Q: The target is an endonuclease domain-containing protein from Qipengyuania, possibly just one domain of it: MITGPRDTVKRARQLRSEMSVPERILWRHLRGRPRGLKFRRQHPAGAYIIDFYCARLRLAIEVDGWAHDSAETIKRDQAKSAFLRSQGIATTRIPAAAVMDDIEATITRLLDICDARASDLPEQ

The starting binder is a nanobody, numbered sequentially along its chain: EVKLVESGGGLVQPGGSLRLSCAASGSTVRYPYMGWYRQTPGKQRDLVADISDKGHTFYGDSVKGRFTISRDNTKNTVYLQMNSLKPEDTAVYYCYGLSTSLIDYWGQGTQVTVSS

Predicted complex (target, then binder):
């Protein structure tokens, strides 16, 4: 592990207590294990923290915030996705507005993505 | 190489209609989701609508009831029918495709201008 797991785990624990409104709404649905899938919130992965992670699918789910227009934010998001891909972890992004506007349609969208990811993974 | 190619943008009067099309070309890539985002200068890109390969749709609140998304899975083509257009709909509209490998593909964008 490039950074100590202790530092990343401590940061992840702190972020769980500070989830945004869209993240809390999404978590409320994901904690119920839709389709039997277990999701973890604020999951540490290397130097990065994943908003929501499903280990069975090796799928990271990121809620895009409202302020996603700085060059540094875009560059950091690209680097995070590239790192996760190098570890066999796919990433999908959910607009915060989608969560706020229609959580049911957003969950349907997410579960369709989970189905596609499951079909794309190697056989067990 | 994968390319998303938009067409159908342009200038239209308030209350008018436009139909955007976007075709994915040059690959065997499958798209669980295809859709449209839009962006005005100085603002973030907003999700307008998207549709899964199973027909599940999402619409942003500002376009519900006025816009209809559809797709032709055999052609990897997504369509956006835009009715009752308002000046607030003026933006660059970007085609978007999410591959089964969860890689984002974006078109170059097409200008839609609603002005009298």
């Amino acid at each position: 592990m490039i950074t100590g797991p202790r530092d990343t785990v401590k940061r992840a624990r702190q972020l769980r207590s500070e989830m945004s409104v869209p993240e809390r709404i999404l978590w409320r649905h994901l904690r119920g294990r839709p389709r039997g899938l277990k999701f973890r919130r604020q999951h540490p992965a290397g130097a990065y923290i994943i908003d929501f992670y499903c280990a069975r699918l090796r799928l990271a789910i990121e809620v895009d915030g409202w302020a996603h227009d700085s060059a540094e934010t875009i560059k950091r998001d690209q680097a995070k996705s590239a790192f996760l891909r190098s570890q066999g972890i796919a990433t999908t992004r959910i607009p915060a507005a989608a969560v706020m506007d229609d959580i049911e349609a957003t969950i349907t969208r997410l579960l369709d993505i989970c189905d596609a990811r499951a079909s794309d993974l190697p056989e067990q | 190489e994968v390319k998303l190619v938009e067409s159908g943008g342009g200038l239209v009067q308030p209350g008018g209609s436009l139909r955007l099309s976007c075709a994915a070309s040059g690959s065997t890539v499958r798209y669980p989701y295809m859709g449209w985002y839009r962006q005005t200068p100085g603002k973030q890109r907003d999700l307008v609508a998207d549709i899964s390969d199973k027909g599940h749709t999402f619409y942003g609140d500002s376009v519900k009831g006025r816009f209809t998304i559809s797709r032709d899975n055999t052609k990897n083509t997504v369509y956006l029918q835009m009715n009752s257009l308002k000046p607030e709909d003026t933006a660059v509209y970007y085609c978007y495709g999410l591959s089964t490998s969860l890689i984002d593909y974006w078109g170059q964008g097409t200008q839609v201008t609603v002005s009298s």

Where do they meet?

A: Mainly along a target helix bearing T108, R109, D112, I113, A116 and R117, with a strand around A90 and the acidic D101 and D102 nearby. The nanobody uses all three CDR loops and some framework. Nothing here is measured in a lab: structures and effects alike are computer predictions. Each candidate is compared with the reference, the best design up to that point.

Q: What does T57→M in CDR2 do?

A: It comes out ahead in the prediction and becomes the reference. Threonine and the longer methionine both only graze target A105, and binder S52 loses some packing against target D112, so the contacts do not explain the gain.

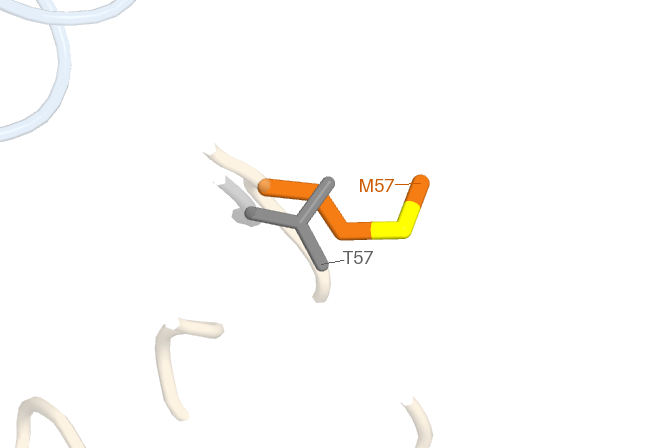
T57→M, with no target residue near enough to draw; close-ups show the old side chain in gray, the new in orange and target residues in blue. Throughout, dashed lines are the polar contacts of just the one model drawn; a bond that most other predictions lack is treated as absent in the text.

Q: And Y96→F, at the base of CDR3?

A: Predicted binding is much weaker, so Y96 stays. The tyrosine lies just within reach of target R109, while the candidate has no reliable placement on the target. Phenylalanine lacks only the hydroxyl, which suggests that this polar group matters near the arginine.

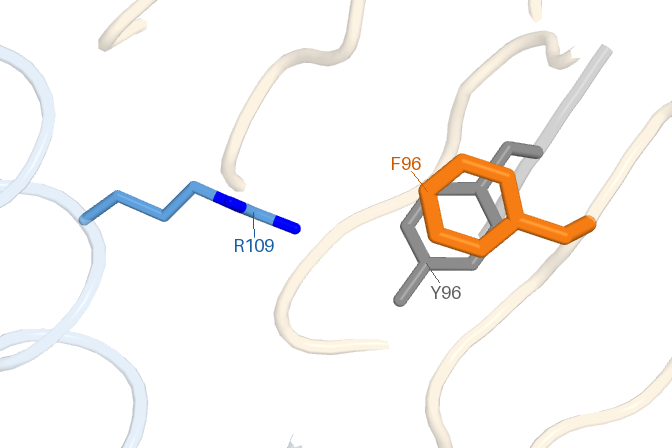
Y96→F with target R109.

Q: What about D53→S in CDR2?

A: This is expected to be a much weaker binder and is dropped. D53 has no consistent target contact, yet with serine the complex becomes uncertain. The aspartate may help shape the loop, though that is a guess.

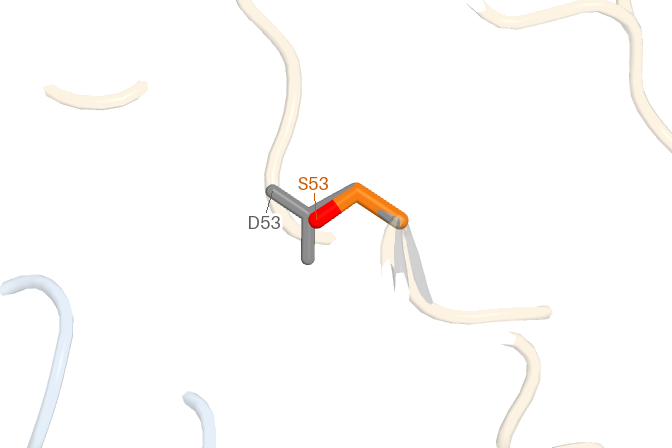
D53→S laid onto the reference pose, with no target residue near enough to draw.

Q: How does F58→H, also in CDR2, fare?

A: It comes out far behind in the prediction, and F58 is kept. Phenylalanine rests against target A98 and D102; histidine lies against R109 instead, and the nanobody shifts. Binder R30 gains a salt bridge to target D120 and binder T100 reaches A116 and R117, but the framework loses contacts with target P95 and D101. A large nonpolar ring probably seats this end of the interface better than a smaller, polar one.

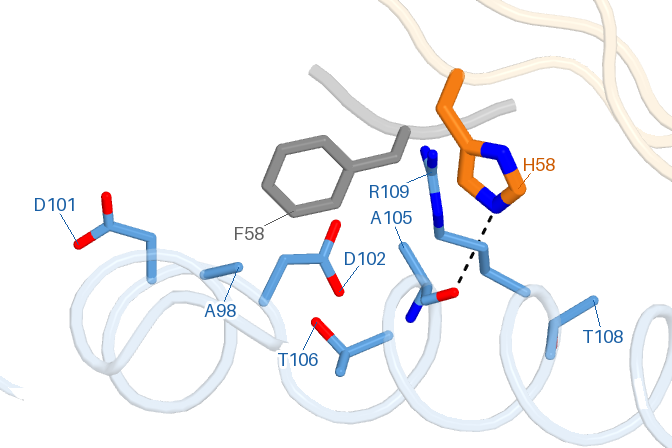
F58→H among target residues including A98, D102, A105 and R109.

Q: What happens with Y33→W in CDR1?

A: The change is computed to be strongly unfavorable and is not kept. Tyrosine sits against target R109, D112 and I113 and hydrogen-bonds to D112. With tryptophan, no convincing complex emerges, perhaps because the double ring is too bulky so close to the helix.

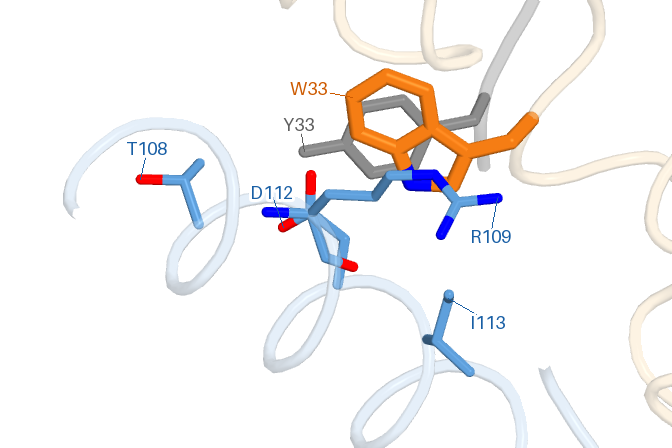
Y33→W with target T108, R109, D112 and I113.

Q: And D104→Y in CDR3?

A: Predicted binding is stronger, and the change joins T57→M in the reference. Aspartate makes no lasting target contact, whereas tyrosine brushes target T92, R93 and R109. Binder Y96 also gains a hydrogen bond to R109. The benefit could come from these contacts or simply from removing the aspartate.

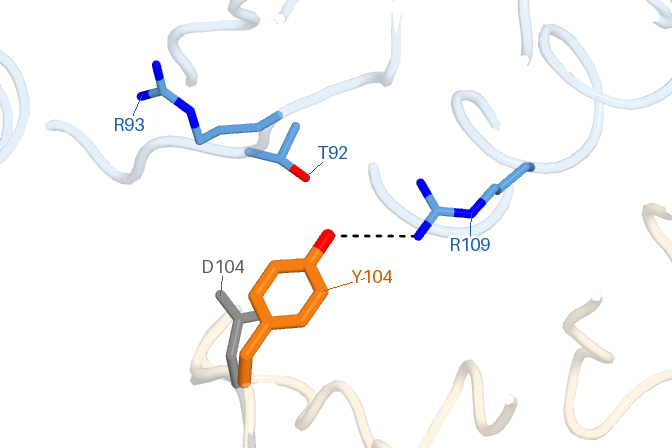
D104→Y with target T92, R93 and R109.

Q: What does S101→R in CDR3 do?

A: Predicted binding is about the same, so the reference stands. Arginine could in principle pair with target D120, but here it only skims that residue, as serine does.

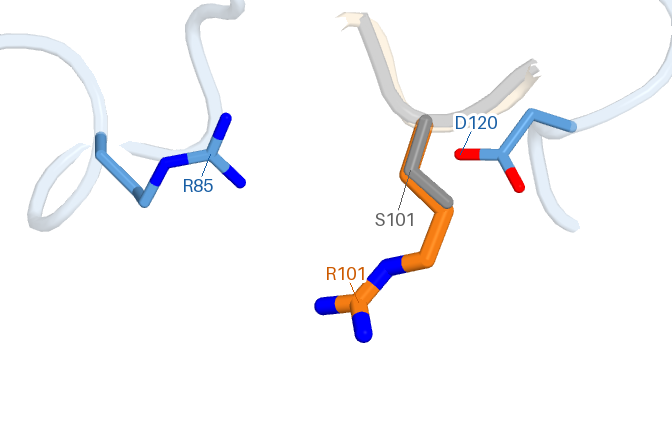
S101→R with target R85 and D120.

Q: What about D50→N in CDR2?

A: The candidate is expected to be a far weaker binder, and D50 stays. Aspartate forms a salt bridge with target R109; with asparagine, the prediction finds no dependable binding position. The two are nearly the same shape, which points to the negative charge as what counts.

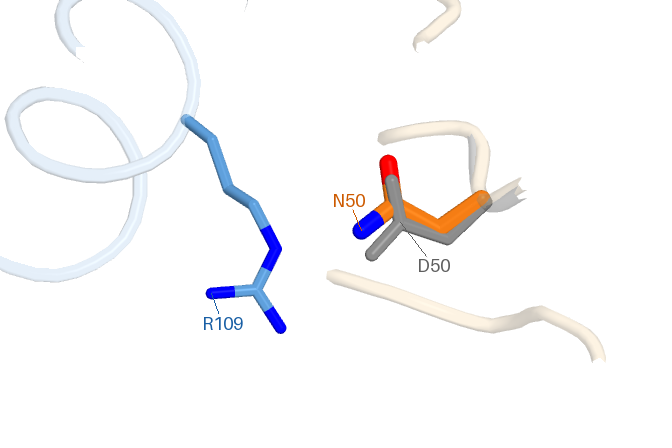
D50→N laid onto the reference pose, with target R109.

Q: How does L98→V/S101→Y/L102→V, all in CDR3, compare?

A: It comes out roughly level in the prediction and is not adopted. Binder V98 loses leucine's contact with target I113, while Y101 lies against target D120. Binder V102 keeps I113 and R117 and adds target L59, A90 and T92, and binder Y104 settles against T92. Gains and losses may cancel, but the individual effects cannot be separated.

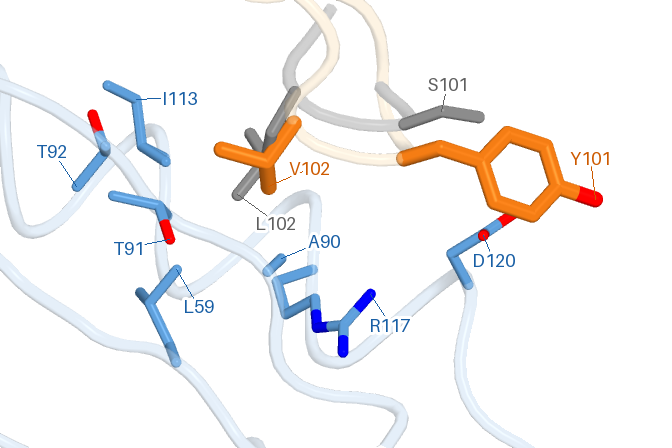
L102→V and S101→Y with target residues including L59, A90, T92, I113, R117 and D120.

Q: And L98→F on its own?

A: Predicted binding is much weaker, so the leucine remains. It nestles against target I113, whereas phenylalanine leaves the complex poorly defined. Since the smaller valine is tolerated alongside other changes, the likely problem is a rigid ring in limited space.

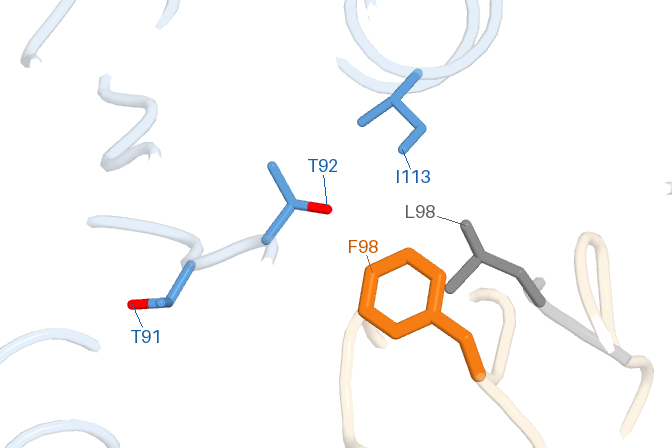
L98→F with target T91, T92 and I113.

Q: What happens with H56→R in CDR2?

A: It is computed to be strongly unfavorable and is set aside. Arginine keeps histidine's contact with target T108 and turns the hydrogen bond to D112 into a salt bridge, and binder L102 picks up target A90. However, binder K54 loses its salt bridges to D112 and D115, and F58 loses touch with target D102. The longer, charged side chain seems to gain its ion pair at its neighbors' expense.

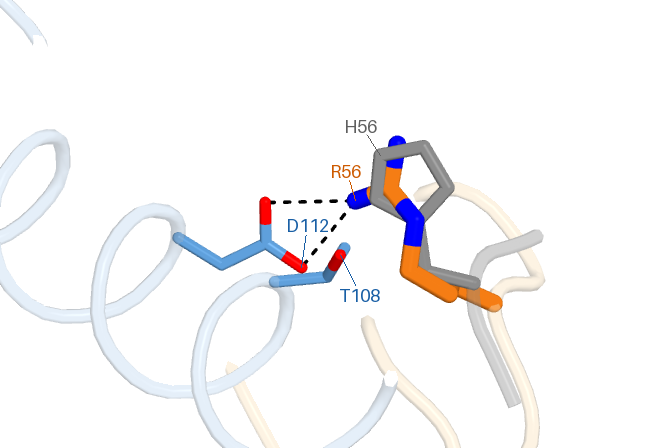
H56→R with target T108 and D112.

Q: And H56→Y?

A: That candidate falls far behind in the prediction, so H56 is retained. Histidine's contacts with target T108 and D112 give way to an uncertain placement. Both replacements are larger, suggesting that the spot suits a compact hydrogen-bonding side chain.

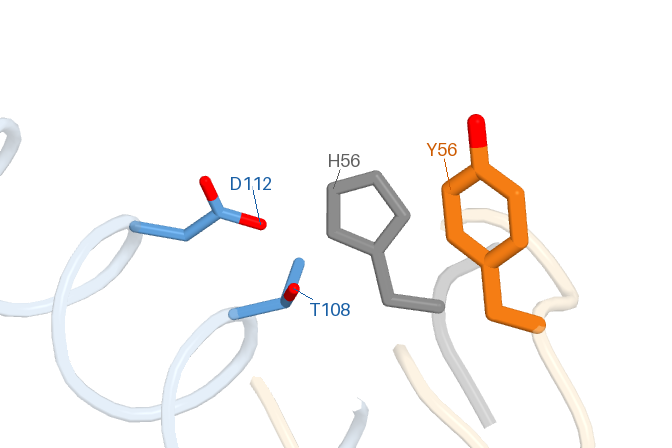
H56→Y with target T108 and D112.

Q: Back in CDR1, what does Y33→E do?

A: Predicted binding is far weaker, and the reference is unchanged. Tyrosine touches target R109 and hydrogen-bonds to D112, but the glutamate version has no credible docked arrangement. Although an acid might pair with R109, it would also sit near D112, and repulsion is a plausible cause.

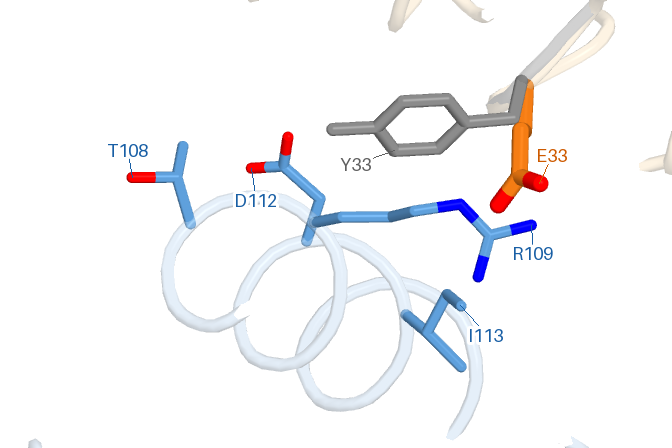
Y33→E laid onto the reference pose, with target T108, R109, D112 and I113.

Q: What about its neighbor, P32→W?

A: This is expected to be a much weaker binder and is discarded. Proline lies against target A116, and with tryptophan the nanobody finds no settled position. Alanine's tiny side chain lets the binder approach closely, probably leaving too little room for such a large ring.

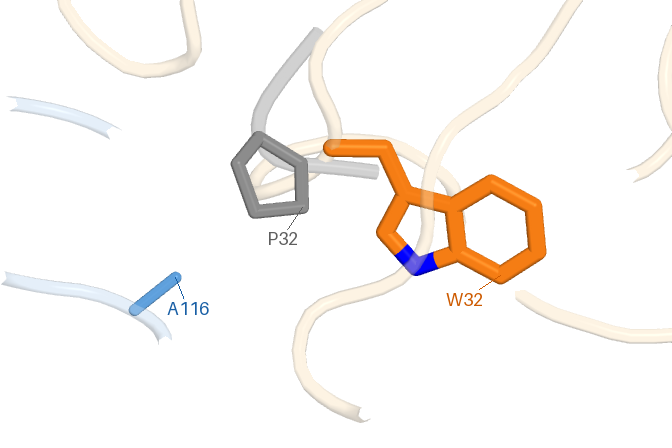
P32→W laid onto the reference pose, with target A116.

Q: And P32→V?

A: It comes out ahead in the prediction and is carried into the reference. Valine keeps the contact with target A116 and also reaches D112, although binder K54 loses its salt bridge to D112. A small branched side chain appears to fit the helix surface well, and removing proline may also let the loop adjust.

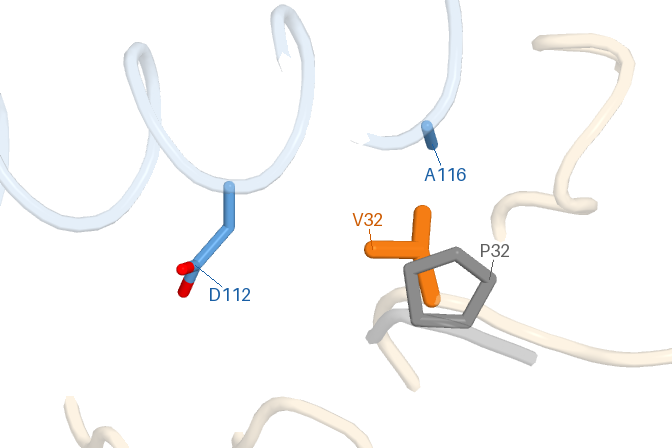
P32→V with target D112 and A116.

Q: How does Y33→V/S101→R/Y104→S, spanning CDR1 and CDR3, fare?

A: Predicted binding is stronger, and all three changes enter the reference. Binder V33 gives up tyrosine's contacts with target R109 and D112 and meets I113, as V32 now does too. Binder R101 replaces serine's hydrogen bond to target D120 with a salt bridge. S104 lets go of tyrosine's hydrogen bonds to target T92 and the R93 backbone, and binder Y96 loses its bond to R109. Meanwhile, binder D50 sits more snugly against R109 and S52 hydrogen-bonds to D112.

No single change can take the credit, and S101→R alone makes no predicted difference in an earlier reference. Still, the hydrogen bonds of both replaced tyrosines are dispensable in this combination.

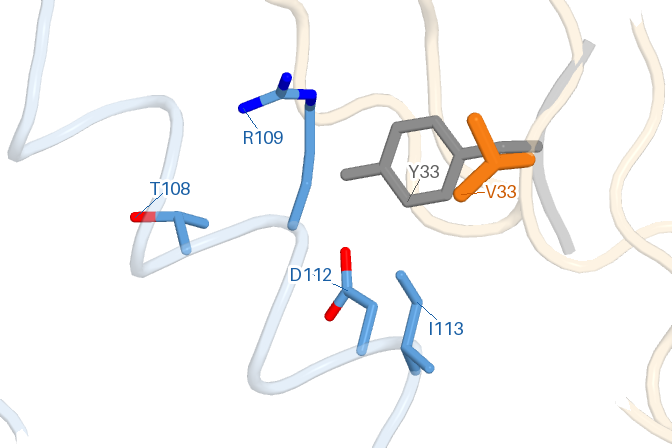
Y33→V with target T108, R109, D112 and I113.

Q: What does D50→A in CDR2 do?

A: It is computed to be strongly unfavorable, so D50 stays. The salt bridge to target R109 disappears and the nanobody docks differently, with the alanine against target V21. Together with the asparagine result, this suggests that the charge pair helps hold the binder at its site.

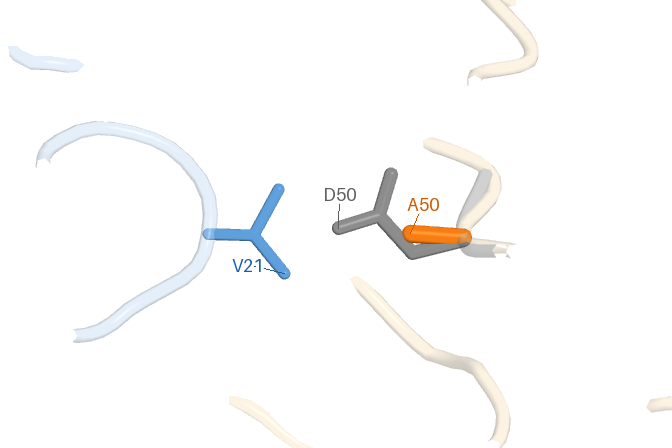
D50→A with target V21, the reference binder laid onto the new pose.

Q: And D50→E/F58→T/L98→I, across CDR2 and CDR3?

A: The candidate comes out far behind in the prediction and is not kept. Glutamate preserves the salt bridge to target R109, and isoleucine still touches I113. But where F58 spans target A98, D101, D102, A105 and R109, threonine reaches only A105. Binder V33, L47 and K54 also lose packing against target I113, P95 and D112, respectively. Losing the ring is a reasonable suspect, given F58→H, but the longer acid or the isoleucine could contribute.

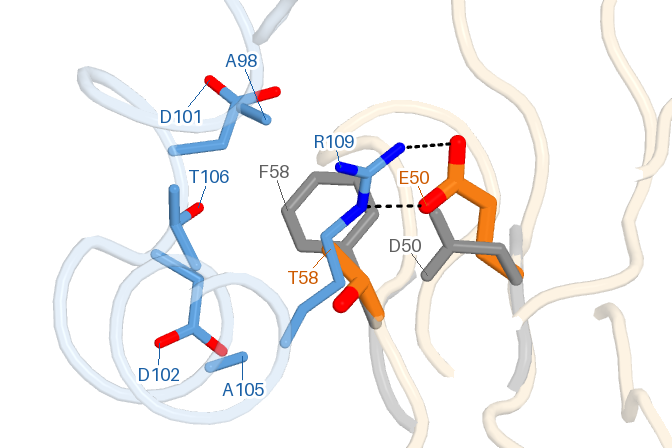
F58→T and D50→E with target residues including A98, D101, D102, A105 and R109.

Q: Which design is best overall?

A: The one carrying P32→V/Y33→V/T57→M/S101→R/D104→S relative to the start. It is expected to be a much stronger binder than the starting nanobody, and its interface is predicted with confidence.

Its sequence is: EVKLVESGGGLVQPGGSLRLSCAASGSTVRYVVMGWYRQTPGKQRDLVADISDKGHMFYGDSVKGRFTISRDNTKNTVYLQMNSLKPEDTAVYYCYGLSTRLISYWGQGTQVTVSS

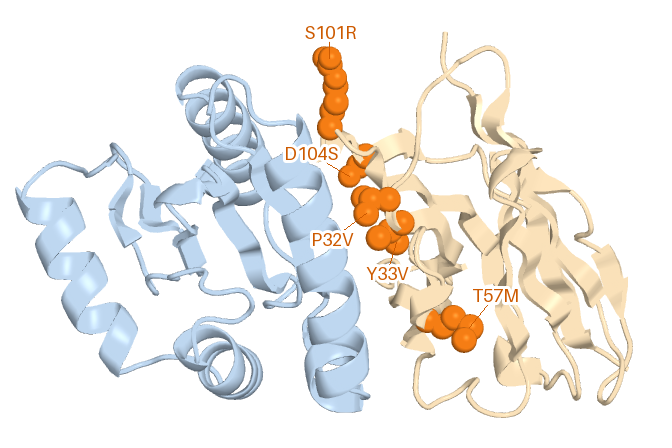
The final complex, with the target in pale blue, the binder in pale orange and the side chains that differ from the start as orange spheres.

Q: What does this target want from a binder?

A: The predictions favor an acid facing target R109, supplied by binder D50, and compact polar partners for target D112, supplied by S52 and H56. Binder K54 adds salt bridges to D112 and D115. Around target I113 and A116, they favor modest aliphatic side chains, as in binder V32, V33, L98 and L102. The broad patch from target A98 to R109 suits the nonpolar ring of binder F58.

At the edges, binder L47 covers target P95, K64 pairs with target D102, and R101 pairs with D120, though none is shown to help by itself. The predictions also favor D53, M57 and Y96, for reasons the contacts leave unclear.

They argue against tryptophan at binder position 32 or 33, an acid at 33, phenylalanine at 98, larger residues at 56, neutralizing D50 and giving up the phenylalanine at 58. An added salt bridge is no sure gain in predicted binding if it disturbs the contacts around it.